# Substitutions in a nanobody directed at a DUF1569 protein

A phenylalanine lies among valine, methionine and charged side chains on a helical surface of the target, a DUF1569 domain-containing protein from Chitinophagaceae. The structures and binding outcomes described here came from a predictive model, and none was measured.

Target sequence: MQNLFQPESATGIVMRIARLKPAAKALWGKMNAAQMLAHCKAPLEVALGDRILKHSFIGWLFGKLAKKKMLKEPPFQHNLPTDGSFVVKDERVFSDEQEQLFTLIKRFAEADPQTIAARVHPFFGKMTIDEWGILQWKHLDHHLRQFGV

Starting nanobody sequence: QVQLQESGGGLVQAGGSLRLSCATSTHALYLYVMAWFRQAPGKEREFVAVLDAGGSSTDYANSVKNRFTISRDNAKNTVYLQMNSLKPEDTAVYYCAAQLPPPNLTNLDGYTNWGQGTQVTVSS

Numbering runs sequentially along each chain and follows no antibody scheme. Each design was made from, and compared with, the best one so far, called the reference. All substitutions were in the binder.

## CDR1 and the neighbouring loops

The first design, A28W, replaced a CDR1 alanine that rested against target A109. It was predicted to diminish binding. The nanobody could not be placed with confidence, possibly because an indole ring needs more room than this close approach to the helix allows.

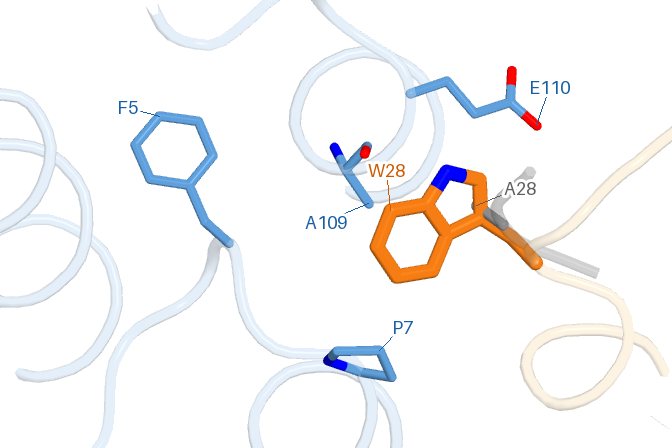
A28W near target F5, P7, A109 and E110, with the old side chain in gray, the new one in orange and target residues in blue. These views use one predicted model apiece and draw its polar contacts as dashes; the text counts only contacts that most of the models share.

The next design combined A53P, P101G and N107D. A53 in CDR2 had grazed target T11 and M15, while in CDR3, P101 had lain against target V14 and F102 and N107 had no steady partner. The predicted effect was positive, and this design became the reference. P53 now packed against M15, G101 only brushed F102, and D107 made no lasting contact. The proline ring may offer methionine a better nonpolar surface, although this design alone could not separate the three substitutions.

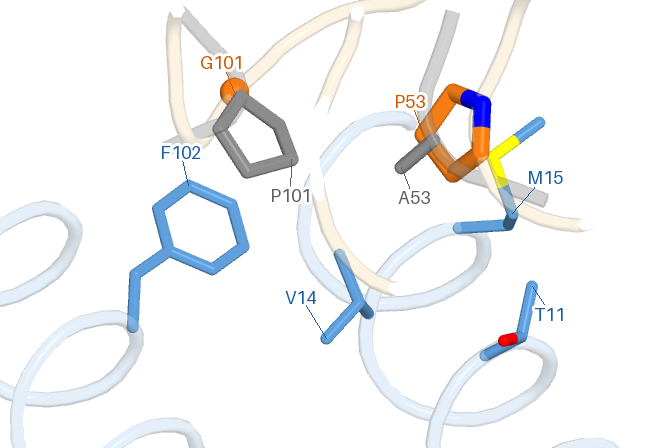
P101G and A53P with target T11, V14, M15 and F102.

Y30W, Y32I and G101L altered two CDR1 tyrosines, which touched target P7 and K106 respectively, and the glycine beside target F102. The design was predicted to bind much more weakly, and no reliable pose emerged. Added bulk at 30 or 101, or the loss of the ring at 32, could each have been responsible.

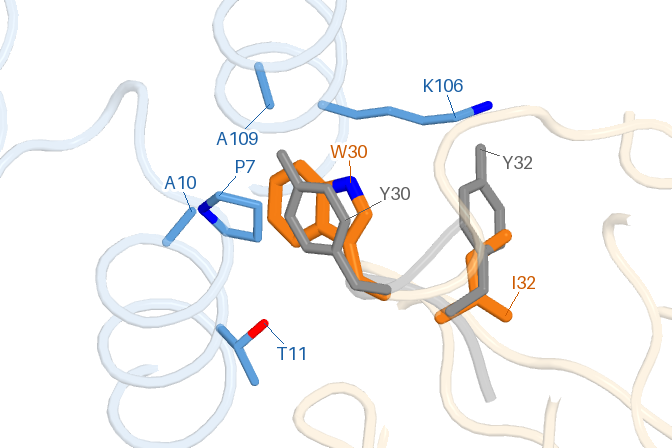
Y30W and Y32I with target P7, A10, T11, K106 and A109.

## The charged edge and the methionine patch

T112K replaced a CDR3 threonine that had no steady contact with the target. It was predicted to boost binding and was carried forward. K112 formed a salt bridge with target E99, suggesting that a long, positively charged side chain could reach an acidic partner unavailable to threonine.

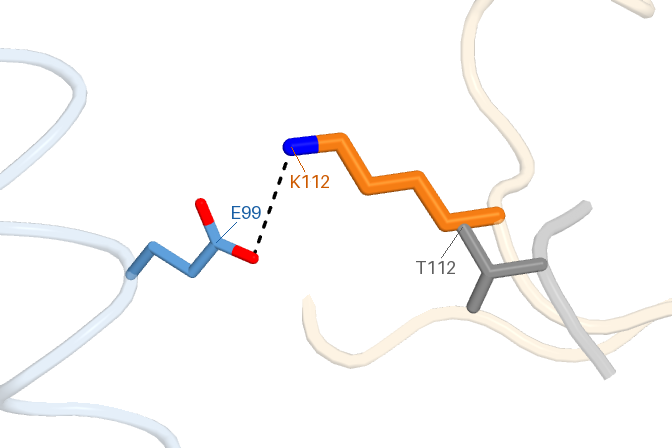
T112K with target E99.

P53W put tryptophan in place of the proline lying against target M15. The predicted effect was negative. W53 reached target V14, M15, A18 and F102, and CDR1 gained contacts with target A109 and V14, but binder P103 lost its contact with M15. The large ring may have displaced the neighbouring loop, so that wider contact came with a poorer fit.

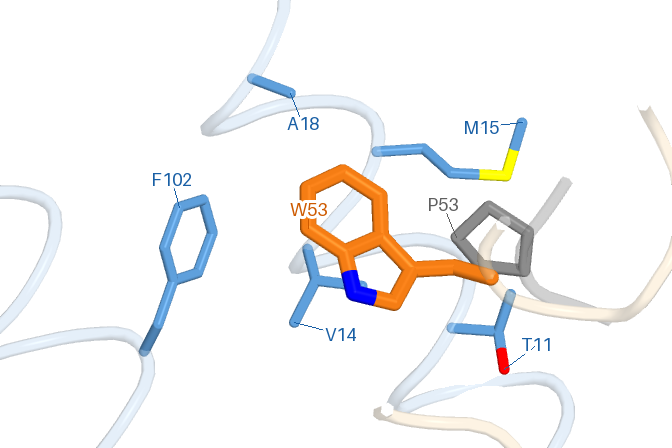
P53W with target T11, V14, M15, A18 and F102.

V33T exchanged a CDR1 valine with no lasting target contact for a polar residue of similar shape. It was predicted to be helpful and joined the reference. T33 had no steady partner either, but binder P102 now packed against target F102. The benefit may have been indirect, through a shift in how CDR3 sat.

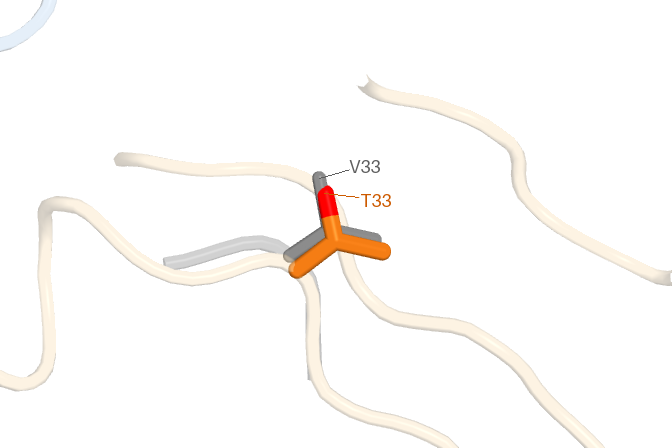
V33T, with no target residue near enough to be drawn.

## CDR1 and CDR3 along the helices

Y30L, L100I and G101R were introduced together. Y30 had rested on target P7, L100 had lain against target F102 and K106, and G101 had skimmed target V14, A18 and F102. The combination was predicted to be very harmful, and it gave no dependable placement. Arginine may have been too large and charged for that nonpolar patch, though either of the other substitutions could also have disturbed packing.

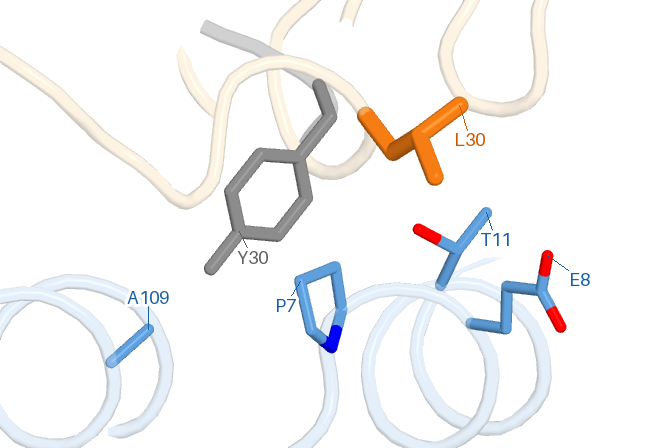
Y30L with target P7, E8, T11 and A109.

Y32P changed only the tyrosine that lay along target K106. It was predicted to diminish binding greatly, and the pose became uncertain. An aromatic ring can cover the hydrocarbon part of a lysine. Proline would give up that surface and might also distort the CDR1 backbone.

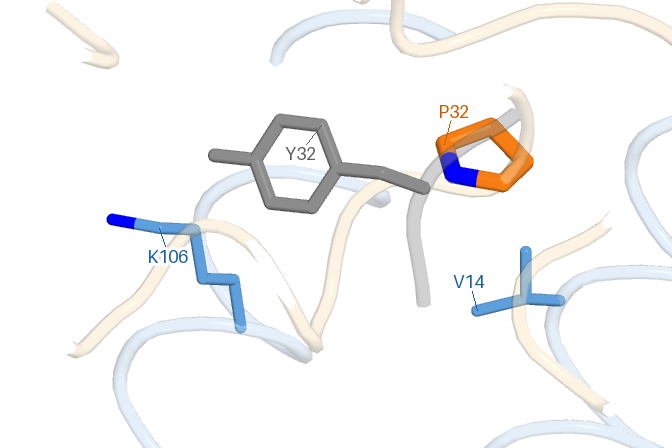
Y32P laid onto the reference pose, with target V14 and K106.

Another design combined L31A, Y32P and G54D. L31 had nestled among target A10, V14, I105 and K106, Y32 had touched K106, and G54 in CDR2 had grazed target T11. The predicted effect was strongly negative, again without a trustworthy pose. Because Y32P alone had produced a large loss, this design said little about the other two substitutions.

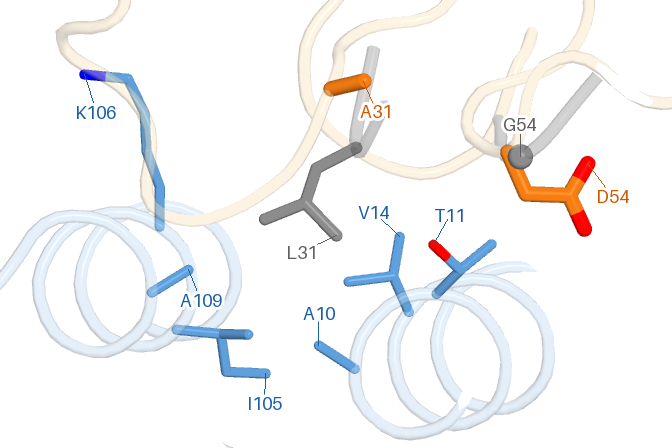
L31A and G54D laid onto the reference pose, with target A10, T11, V14, I105, K106 and A109.

Y30F, L100K and K112L changed the tyrosine on target P7, the leucine on target F102 and K106, and the lysine paired with target E99. This design was predicted to bind far more weakly. F30 stayed on P7, whereas K100 left F102 to lie against E99 and made a backbone hydrogen bond to K106. L112 had no steady partner. Losing both the leucine packing and the salt bridge plausibly outweighed gains elsewhere, including a hydrogen bond from binder Y32 to target E110.

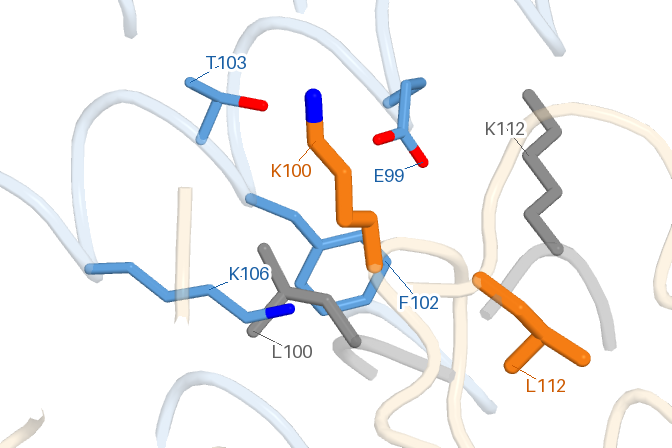
L100K and K112L with target E99, F102, T103 and K106.

## Around target M15

P53A returned the CDR2 proline on target M15 to the original alanine. It was predicted to be very harmful. A53 only brushed target T11 and M15, and binder P102 lost its contact with target F102. This reversal isolated the value of P53 in the reference. Taken with P53W, it suggested that a compact, rigid ring fits here better than a smaller or much larger side chain.

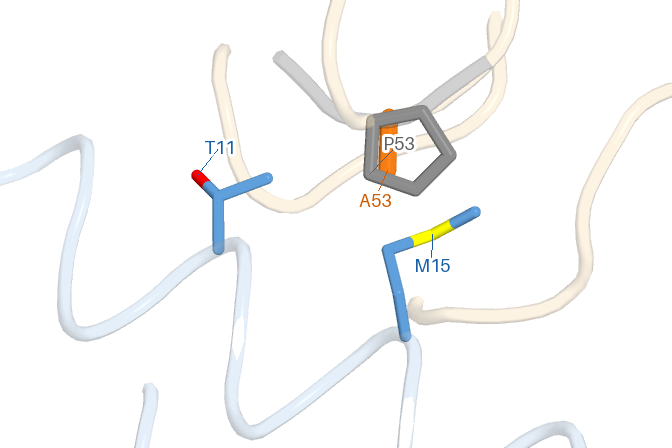
P53A with target T11 and M15.

P103D replaced the CDR3 proline that also touched target M15. The design was predicted to bind more weakly. D103 found no steady partner, although binder P102 gained contacts with target M15 and A18, and binder L100 with target T103. A carboxylate is probably a poor replacement for a nonpolar ring beside methionine, and the loop may have rearranged in response.

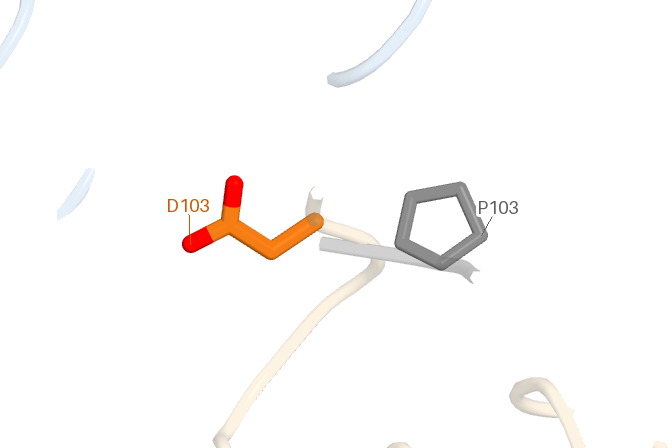
P103D with the reference binder laid onto the new pose and no target residue near enough to be drawn.

## From target E110 across to P7 and T11

T26R, H27K and L100V came together in one design. T26 had hydrogen-bonded to target E110, H27 had done so through its backbone, and L100 had contacted target F102 and K106. The predicted effect was negative. R26 lay against E110 and K27 scarcely reached it, with neither forming a salt bridge, while V100 kept the leucine's partners. The lost hydrogen bonds may have mattered more than the added positive charge, though the shorter valine could have contributed.

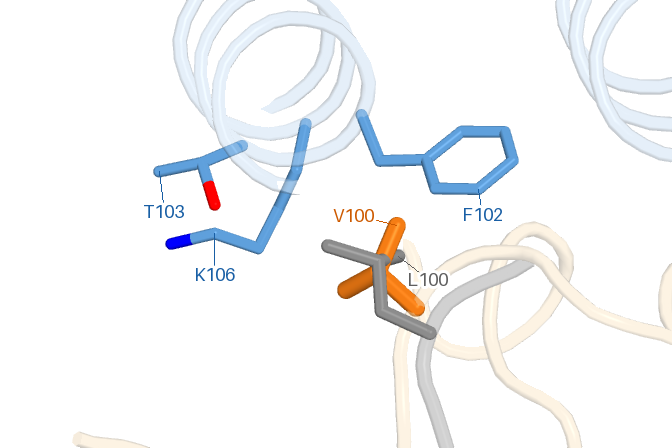
L100V with target F102, T103 and K106.

G54S added a small polar side chain to the CDR2 glycine that skimmed target T11. It was predicted to be harmless but brought no clear gain, so the reference kept G54. S54 still made only glancing contact, and binder Y30 gained a backbone hydrogen bond to T11. This peripheral position apparently had room for serine.

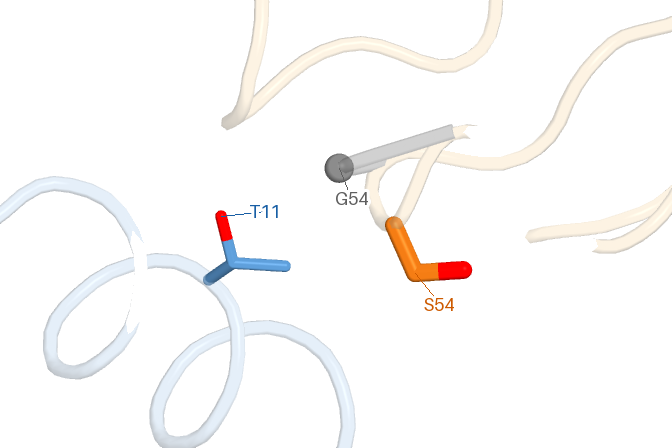
G54S with target T11.

Y30E replaced the CDR1 tyrosine on target P7 with glutamate. It was predicted to diminish binding sharply. E30 still touched P7, so the contacts alone did not explain the loss. Aromatic rings often stack well on proline, and a flexible, charged side chain probably could not reproduce that interaction.

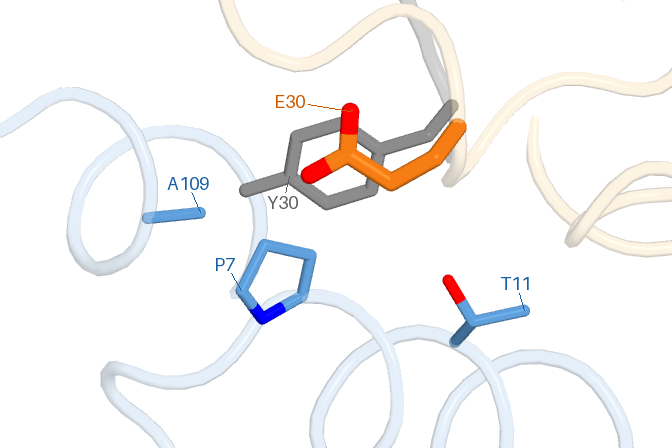
Y30E with target P7, T11 and A109.

L31V, S56D and L100G altered the leucine among target A10, V14, I105 and K106, a CDR2 serine with no steady contact, and the leucine on target F102 and K106. The design was predicted to bind more weakly. V31 exchanged I105 for target A109, G100 only grazed F102 and K106, and D56 had no lasting partner. Binder H27 and A28 also gained contacts with A109. Shortening both leucines likely thinned the nonpolar packing, although no substitution was isolated.

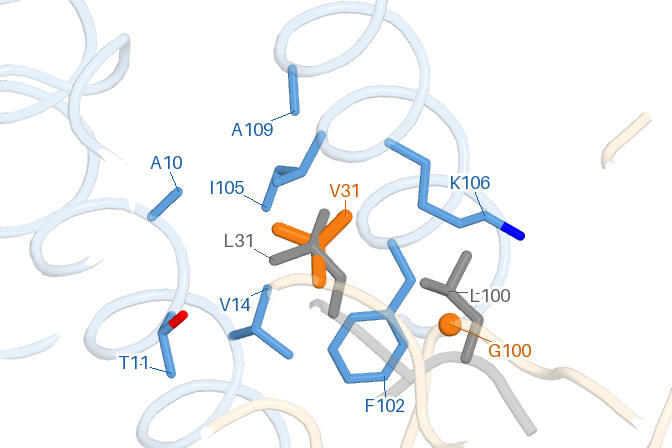
L31V and L100G with target A10, T11, V14, F102, I105, K106 and A109.

## The interface as a whole

The best design was the reference established by V33T, which also carried A53P, P101G, N107D and T112K. It was predicted to bind far more tightly than the starting nanobody, and its interface was modelled with confidence.

Final nanobody sequence: QVQLQESGGGLVQAGGSLRLSCATSTHALYLYTMAWFRQAPGKEREFVAVLDPGGSSTDYANSVKNRFTISRDNAKNTVYLQMNSLKPEDTAVYYCAAQLGPPNLTDLDGYKNWGQGTQVTVSS

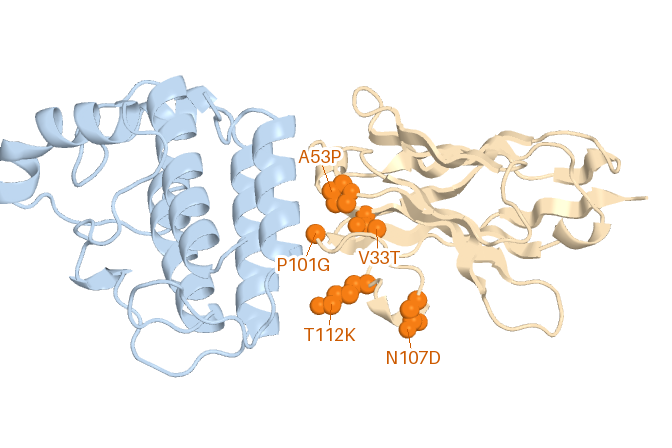
The final complex, with the target in pale blue, the binder in pale orange and side chains that differ from the start as orange spheres.

The predictions favored a binder that covers the target's nonpolar centre with leucines and prolines. Binder L31 sat among target A10, V14, I105 and K106, binder L100 and P102 met target F102, and binder P53 and P103 met target M15. Single substitutions supported P53 and P103, as well as the aromatic Y30 on target P7 and Y32 on target K106. The evidence for the leucines came only from combinations.

At the edges, the predictions favored a lysine at 112 to pair with target E99 and, less certainly, hydrogen bonds from binder T26 and H27 to target E110. Threonine was preferred to valine at 33 despite making no steady contact. The predictions argued against tryptophan at 28 or 53, alanine at 53, proline at 32, and the acidic residues tried at 30 and 103. Large side chains at 101 were also suspect, though they appeared only alongside other substitutions.